Our target is the protein takeout from Obtectomera, possibly just one domain of it: MPSSILFSVNLVVKHELIGEPVERDGHTYMRMRDYRVKFVPKRVLLHFSNLFNGDKRLGDQMNLFLNENSDLVFNELKESYEKSLSSVFQDVTNKIFNSVPMNKIFPEDE

We start from this 86-residue minibinder: VVTISRDKGDIRISFDVDADDDFVSLLILALAFRRDPREAVRAAFRAAARRSDDGAFSRFLRALEEVAFDGDDDNYDDIVREFFRD

Co-folded model of the target and the binder:
Amino acid sequence: MPSSILFSVNLVVKHELIGEPVERDGHTYMRMRDYRVKFVPKRVLLHFSNLFNGDKRLGDQMNLFLNENSDLVFNELKESYEKSLSSVFQDVTNKIFNSVPMNKIFPEDE
Amino acid sequence: VVTISRDKGDIRISFDVDADDDFVSLLILALAFRRDPREAVRAAFRAAARRSDDGAFSRFLRALEEVAFDGDDDNYDDIVREFFRD
């Protein structure tokens, strides 16, 4: 590991499931059509320590550059991971939504 | 907060999860090394379950965490039965 990674990141993962109701045996199930995942960084601050073999001047300049461009870099990379996570979440959640009525997953208070 | 709505015959379910440090660390490593995101998926479901109390939704999220890492499709009925027992 080349140096420690030190970061302060607040990240929200938004989940949006879209599907249609299916009535079976008096219960409502969801046939999911789409599972969308979005990463919303509230703050991304990265610090890579010991860059350039500990050269503080070069290391500080590189960290400044990375942080000045961190939103751009993150936004370019996140879409691929959002799609991959969406696919895995969709596969996993479909196994349960197909077997469990919605009111057992999201019960009403009364 | 889970929001469930109907729009033009569709069901839409929305919820947000604040990522914890473990999920953020896994995501950063996955981005840097282009790794399989399955650990990030597990971390996300675990974080969501910790934010919920012990209601049905918390049990649902824990069941999803287990299924995401079990890899055996034949096990999900047993997992669901355990987590959604009356």

The site has two parts. The binder's second strand pairs with a target strand running from L11 to G19, while its helices rest on a largely hydrophobic target surface stretching from Y81 to P107. Every structure and every verdict on binding here comes from computation, with nothing measured. We mutate the best design so far, the template, and compare each mutant with it.

## Mutant 1: Positions 15 and 18

The model says F15→I/D18→T greatly weakens the interface. Binder F15 lies against target H15 and shares a backbone hydrogen bond with it, while D18 only grazes the target. The mutant has no reliable pose, so we cannot tell which mutation matters.

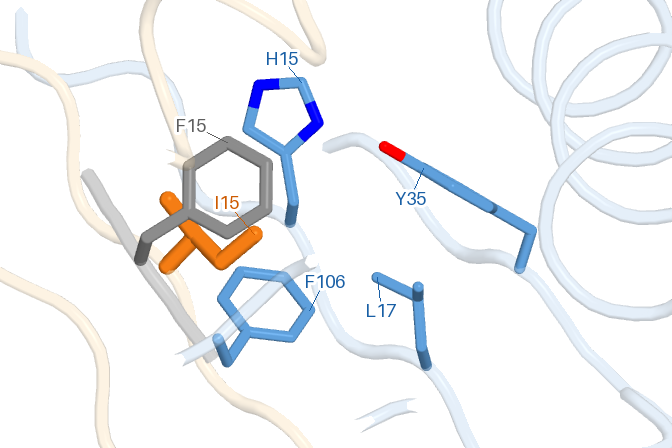
F15→I beside target H15, L17 and Y35, with the old side chain gray, the new one orange and target residues blue. Each close-up shows one of several predicted models, with close polar atoms joined by dashes; a bond that most other predictions lack is treated as absent in the text.

## Mutant 2: Positions 24 and 45

When V24→S/F45→T is modeled, the complex is destabilized. Binder V24 brushes target F7 and V9, and F45, in helix 2, rests on target F89. Small polar groups probably cover these greasy surfaces poorly, but there is no dependable pose to check.

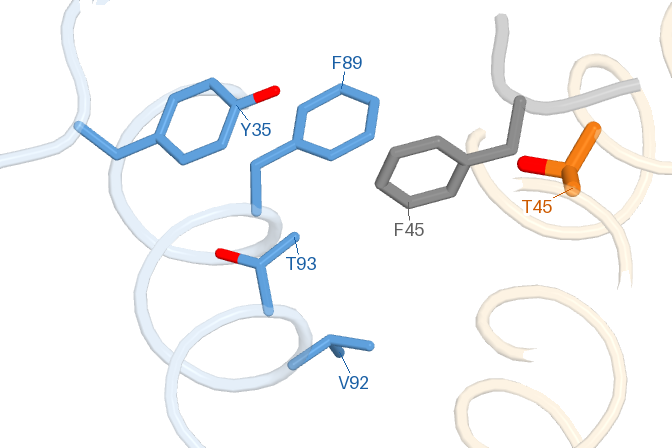
F45→T near target Y35, F89, V92 and T93.

## Mutant 3: Positions 45 and 80

According to the prediction, F45→S/V80→G makes the binder worse at holding the target. We remove the ring that meets target F89 and the side chain that meets target V100. Either loss could matter, and again the pose is uncertain.

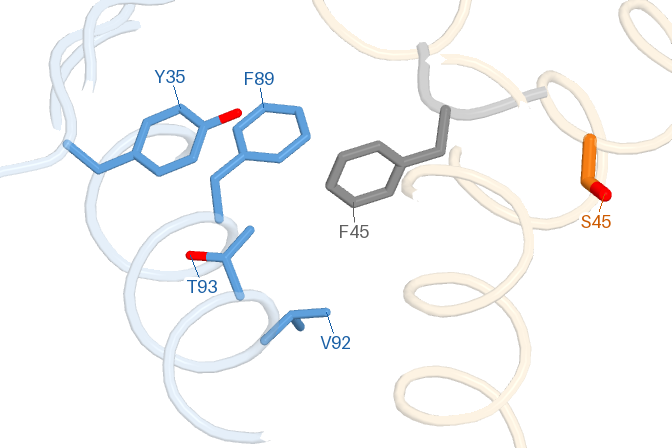
F45→S laid onto the template's pose, near target F89, V92 and T93.

## Mutant 4: Positions 12 and 17

In our screen, R12→K/V17→D is predicted to weaken binding sharply. Binder R12 forms a salt bridge with target E16, and V17 pairs its backbone with target V13. Lysine keeps the charge, so aspartate, a poor strand former, is the likelier culprit, though no trustworthy pose emerges.

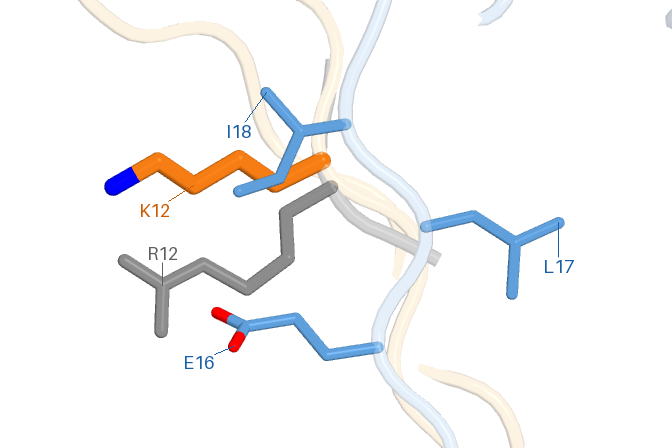
R12→K beside target E16, L17 and I18.

## Mutant 5: Position 29

The L29→R variant shows better predicted binding. Neither side chain at this helix 1 position makes lasting contact with the target, so the contacts don't explain the gain. This becomes our template.

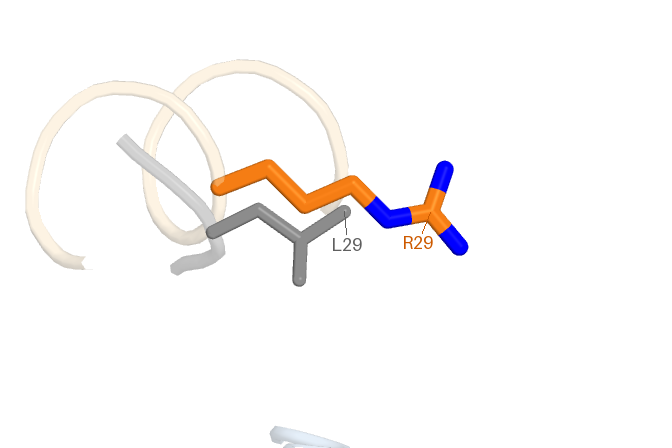
L29→R, with no target residue close enough to draw.

## Mutant 6: Positions 4, 26 and 27

The model says I4→G/L26→Q/L27→I severely weakens the interface. Glycine gives up binder I4's contact with target F106. In helix 1, L27 nestles against target F39 and Y81, whereas isoleucine only skims target L85. Position 26 has no stable contact either way. Lost hydrophobic packing is a plausible cause.

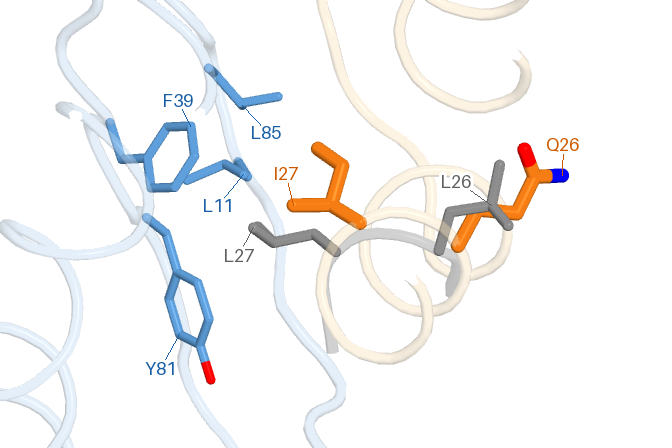
L27→I and L26→Q, with target L11, F39, Y81 and L85.

## Mutant 7: Position 84

When F84→Y is modeled, the complex becomes less stable. Binder F84, in the tail, sits among target I96, V100 and I105. Tyrosine moves to target P101 and K104 instead, perhaps because its hydroxyl suits that oily patch badly.

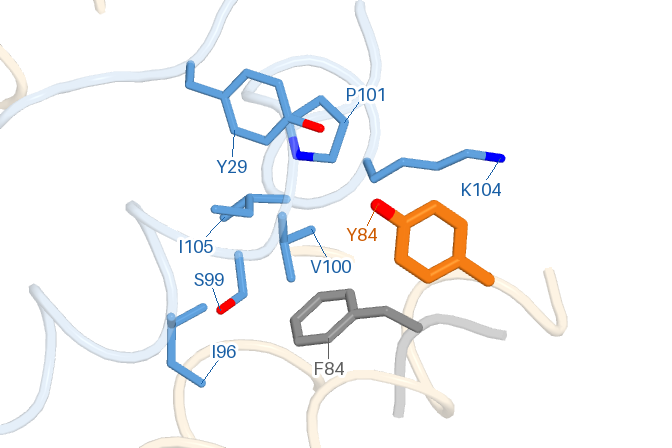
F84→Y with target I96, V100, P101, K104 and I105.

## Mutant 8: Positions 14, 17 and 76

The prediction is that S14→R/V17→L/Y76→I gives the binder a better hold. Where serine hardly reaches, binder R14 forms a salt bridge with target E16. Binder L17 keeps the backbone bond to target V13 and adds packing against target H15, while I76, like the tyrosine, touches target K95. The new strand contacts may be responsible, but we can't divide the credit. All three mutations enter the template.

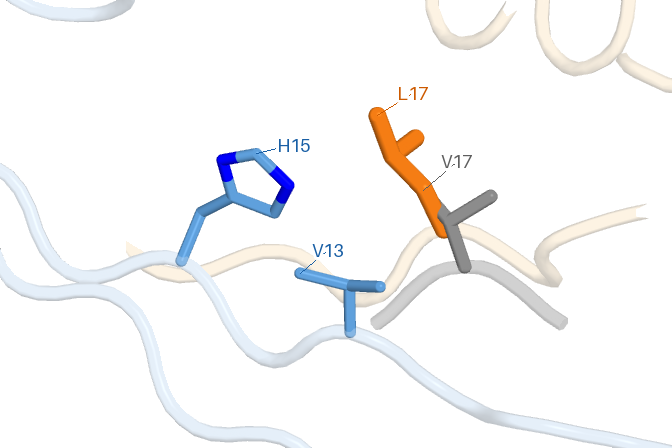
V17→L beside target V13 and H15.

## Mutant 9: Position 27

Our screen predicts that L27→R weakens binding drastically. Binder L27 fits against target F39, Y81 and L85, and with arginine no convincing pose remains. This lone mutation suggests that the patch can't accommodate a long, charged side chain.

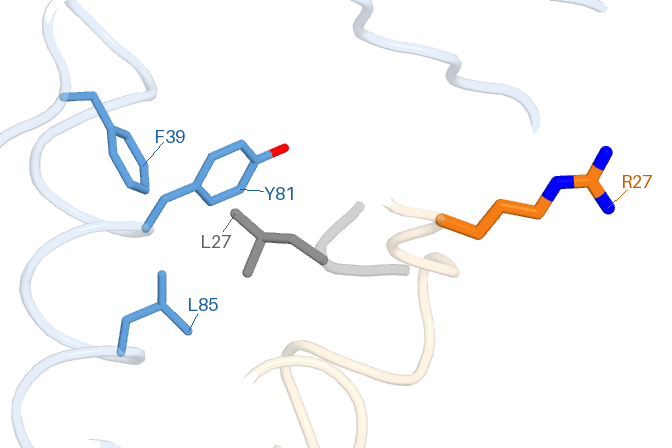
L27→R laid onto the template's pose, with target F39, Y81 and L85.

## Mutant 10: Positions 54 and 57

The D54→N/F57→L variant shows poorer predicted binding. Binder position 54 has no persistent target contact, and either side chain at 57 just grazes target F106. Nearby, binder A56 loses target P107, and farther off F23 loses target V13, so the effect may be indirect.

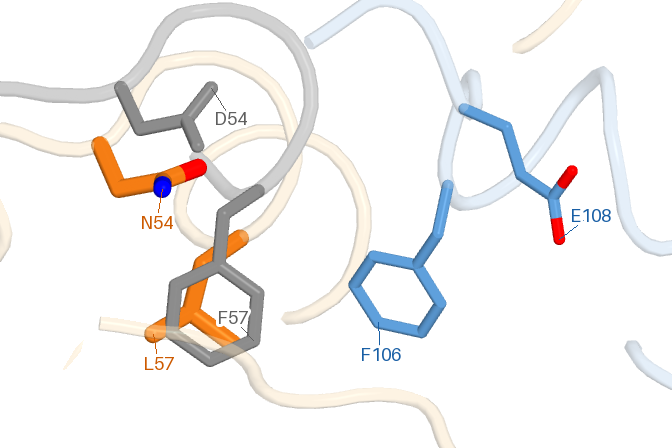
F57→L and D54→N near target F106 and E108.

## Mutant 11: Position 4

The model says I4→L leaves the interface about as strong as before. Both side chains, on the binder's first strand, lean on target F106, which seems to accept either shape. We keep the template.

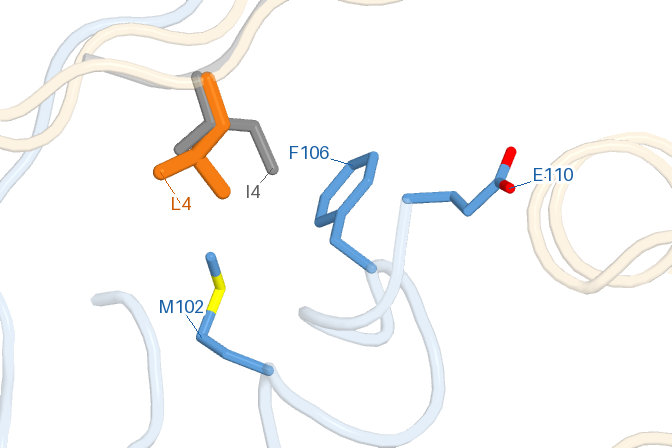
I4→L near target M102, F106 and E110.

## Mutant 12: Positions 16 and 38

When D16→R/R38→L is modeled, the complex is strongly destabilized. Binder R16 still lies against target V12 and K14, but the salt bridge to K14 gives way to a pair of positive charges. Position 38 loses only a faint touch on target V88 and V92, so I suspect the charge reversal, though it isn't tested alone.

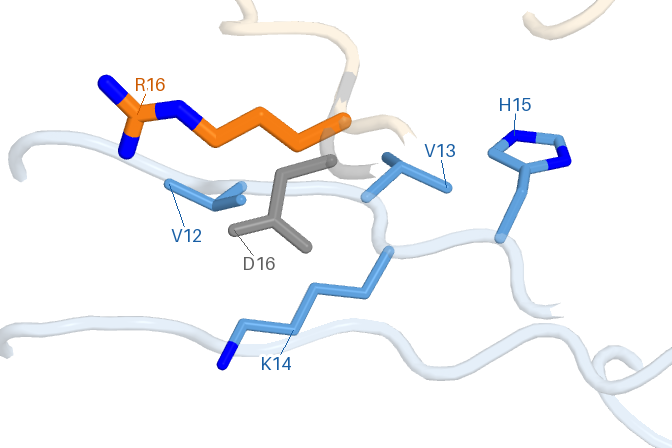
D16→R beside target V12, V13, K14 and H15.

## Mutant 13: Positions 19, 24 and 59

According to the prediction, A19→Y/V24→M/R59→D makes the binder no better or worse at holding the target. Binder Y19 keeps the backbone bond to target L11 but packs against target V13, while M24 settles onto L11. D59 loses arginine's hydrogen bond to the backbone of target K104. Gains and losses may cancel, and the template stays.

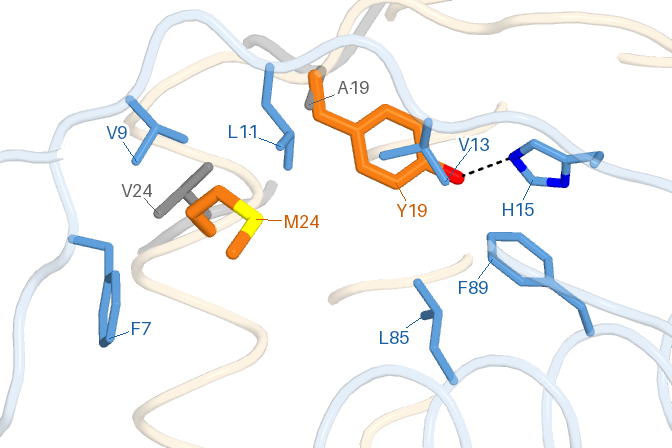
A19→Y and V24→M with target F7, V9, L11, V13 and H15.

## Mutant 14: Position 15

In our screen, F15→I is predicted to weaken binding greatly, now without D18→T. Isoleucine keeps its contacts with target H15 but doesn't reach target L17, and neighboring binder D16 loses its salt bridge to target K14. The phenylalanine ring apparently helps seat this stretch of strand.

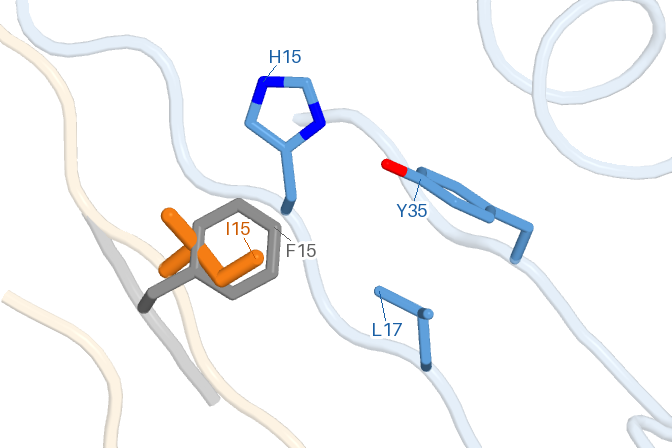
F15→I beside target H15, L17 and Y35.

## Mutant 15: Position 84

The F84→L variant shows weaker predicted binding. Leucine leaves target I96, V100 and I105 for K104, and although binder F83 picks up V100 and I105, that doesn't seem to compensate. Recall that tyrosine leaves too: the patch appears to favor phenylalanine's shape as well as its greasiness.

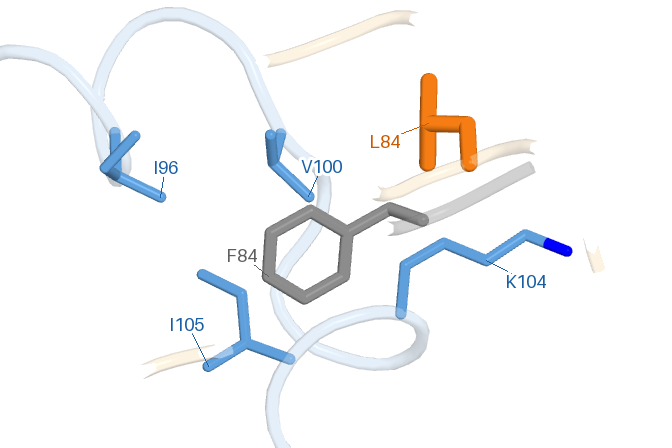
F84→L with target I96, V100, K104 and I105.

## Mutant 16: Positions 10 and 28

The model says D10→E/I28→A strengthens the interface. Binder E10 keeps the salt bridge to target R33, and its longer side chain also lies against target I18. Position 28 trades a light touch on target F7 and Y81 for one on target I5. The extra reach may help, but either mutation could be responsible. We carry both forward.

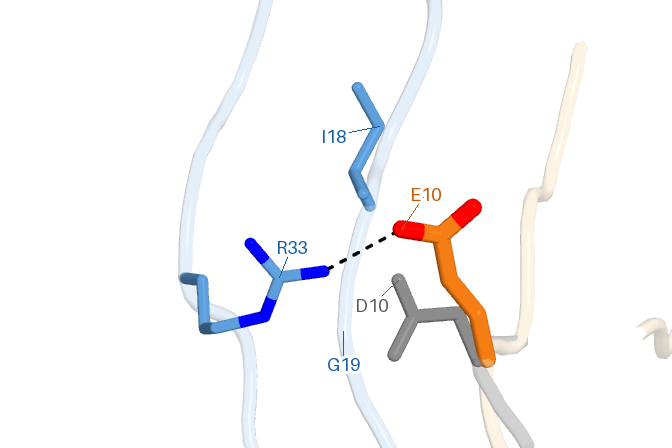
D10→E beside target I18, G19 and R33.

## Mutant 17: Positions 44 and 73

When A44→Y/D73→E is modeled, the complex is essentially unaffected. Alanine scarcely meets target F89, whereas binder Y44 contacts target V13, H15 and F89 and hydrogen-bonds to H15. But E73 loses the salt bridge to target K95, and binder L64 and A68 lose packing on target I96 and V92. These changes may offset each other, and we keep the template.

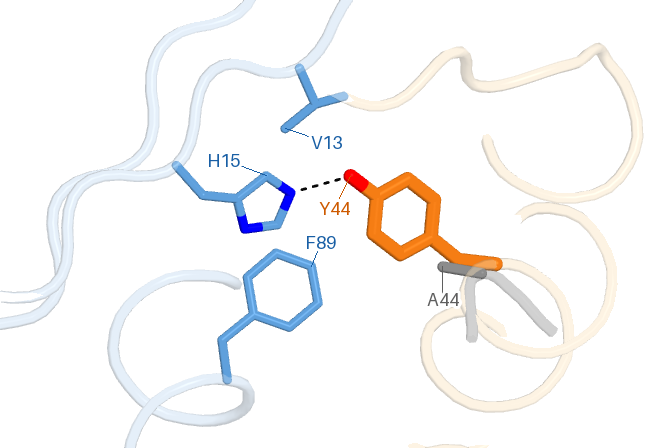
A44→Y with target V13, H15 and F89.

## Mutant 18: Positions 6, 15 and 57

The prediction is that R6→K/F15→Y/F57→S gives the binder a far poorer hold. Binder K6 gains a salt bridge to target E108, and Y15 keeps phenylalanine's contacts while adding a hydrogen bond to target Y35. S57 no longer touches target F106, and nearby binder F60 loses target I96. Burying a hydroxyl at 15 or removing the ring at 57 might be costly, but the contacts don't settle it.

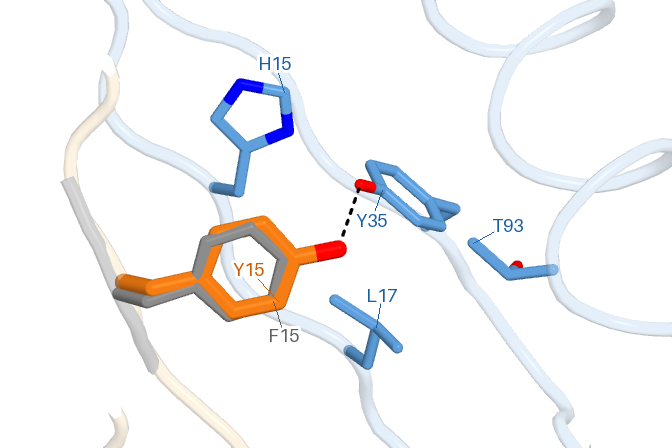
F15→Y with target H15, L17, Y35 and T93.

## What this target wants

Our best design is mutant 16, which carries D10→E/S14→R/V17→L/I28→A/L29→R/Y76→I. It is predicted to bind far better than the starting design, with a confidently modeled interface.

Here is its sequence: VVTISRDKGEIRIRFDLDADDDFVSLLARALAFRRDPREAVRAAFRAAARRSDDGAFSRFLRALEEVAFDGDDDNIDDIVREFFRD

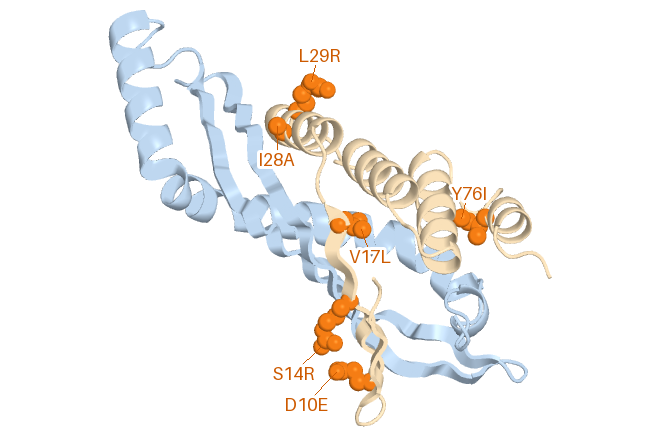
The final complex, with the target pale blue, the binder pale orange and side chains that differ from the start as orange spheres.

So what do the predictions favor? First, a binder strand that pairs with the target's through the backbones of positions 11, 13, 15 and 17 and the adjoining loop residue 19. The best design has hydrophobic side chains there, with the clearest case for phenylalanine at 15. Between them, charges complement the target: binder E10 meets target R33, R12 and R14 meet target E16, and D16 meets target K14.

Second, they favor well-fitted hydrophobic side chains on the target's helical surface. Single mutations support binder L27 against target F39, Y81 and L85, and binder F84 against target I96, V100 and I105. Binder position 4 takes isoleucine or leucine against target F106. Binder F45 on target F89 probably matters, though it never changes alone, and F60 and L64 pack here untested. Away from the contacts, arginine beats leucine at 29.

The predictions argue against isoleucine at binder position 15, arginine at 27, and tyrosine or leucine at 84. More tentatively, avoid positive charge at 16, aspartate at 17, small polar residues at 45 and loss of the ring at 57. And added contacts alone don't guarantee better predicted binding, so always look at what a mutant gives up elsewhere.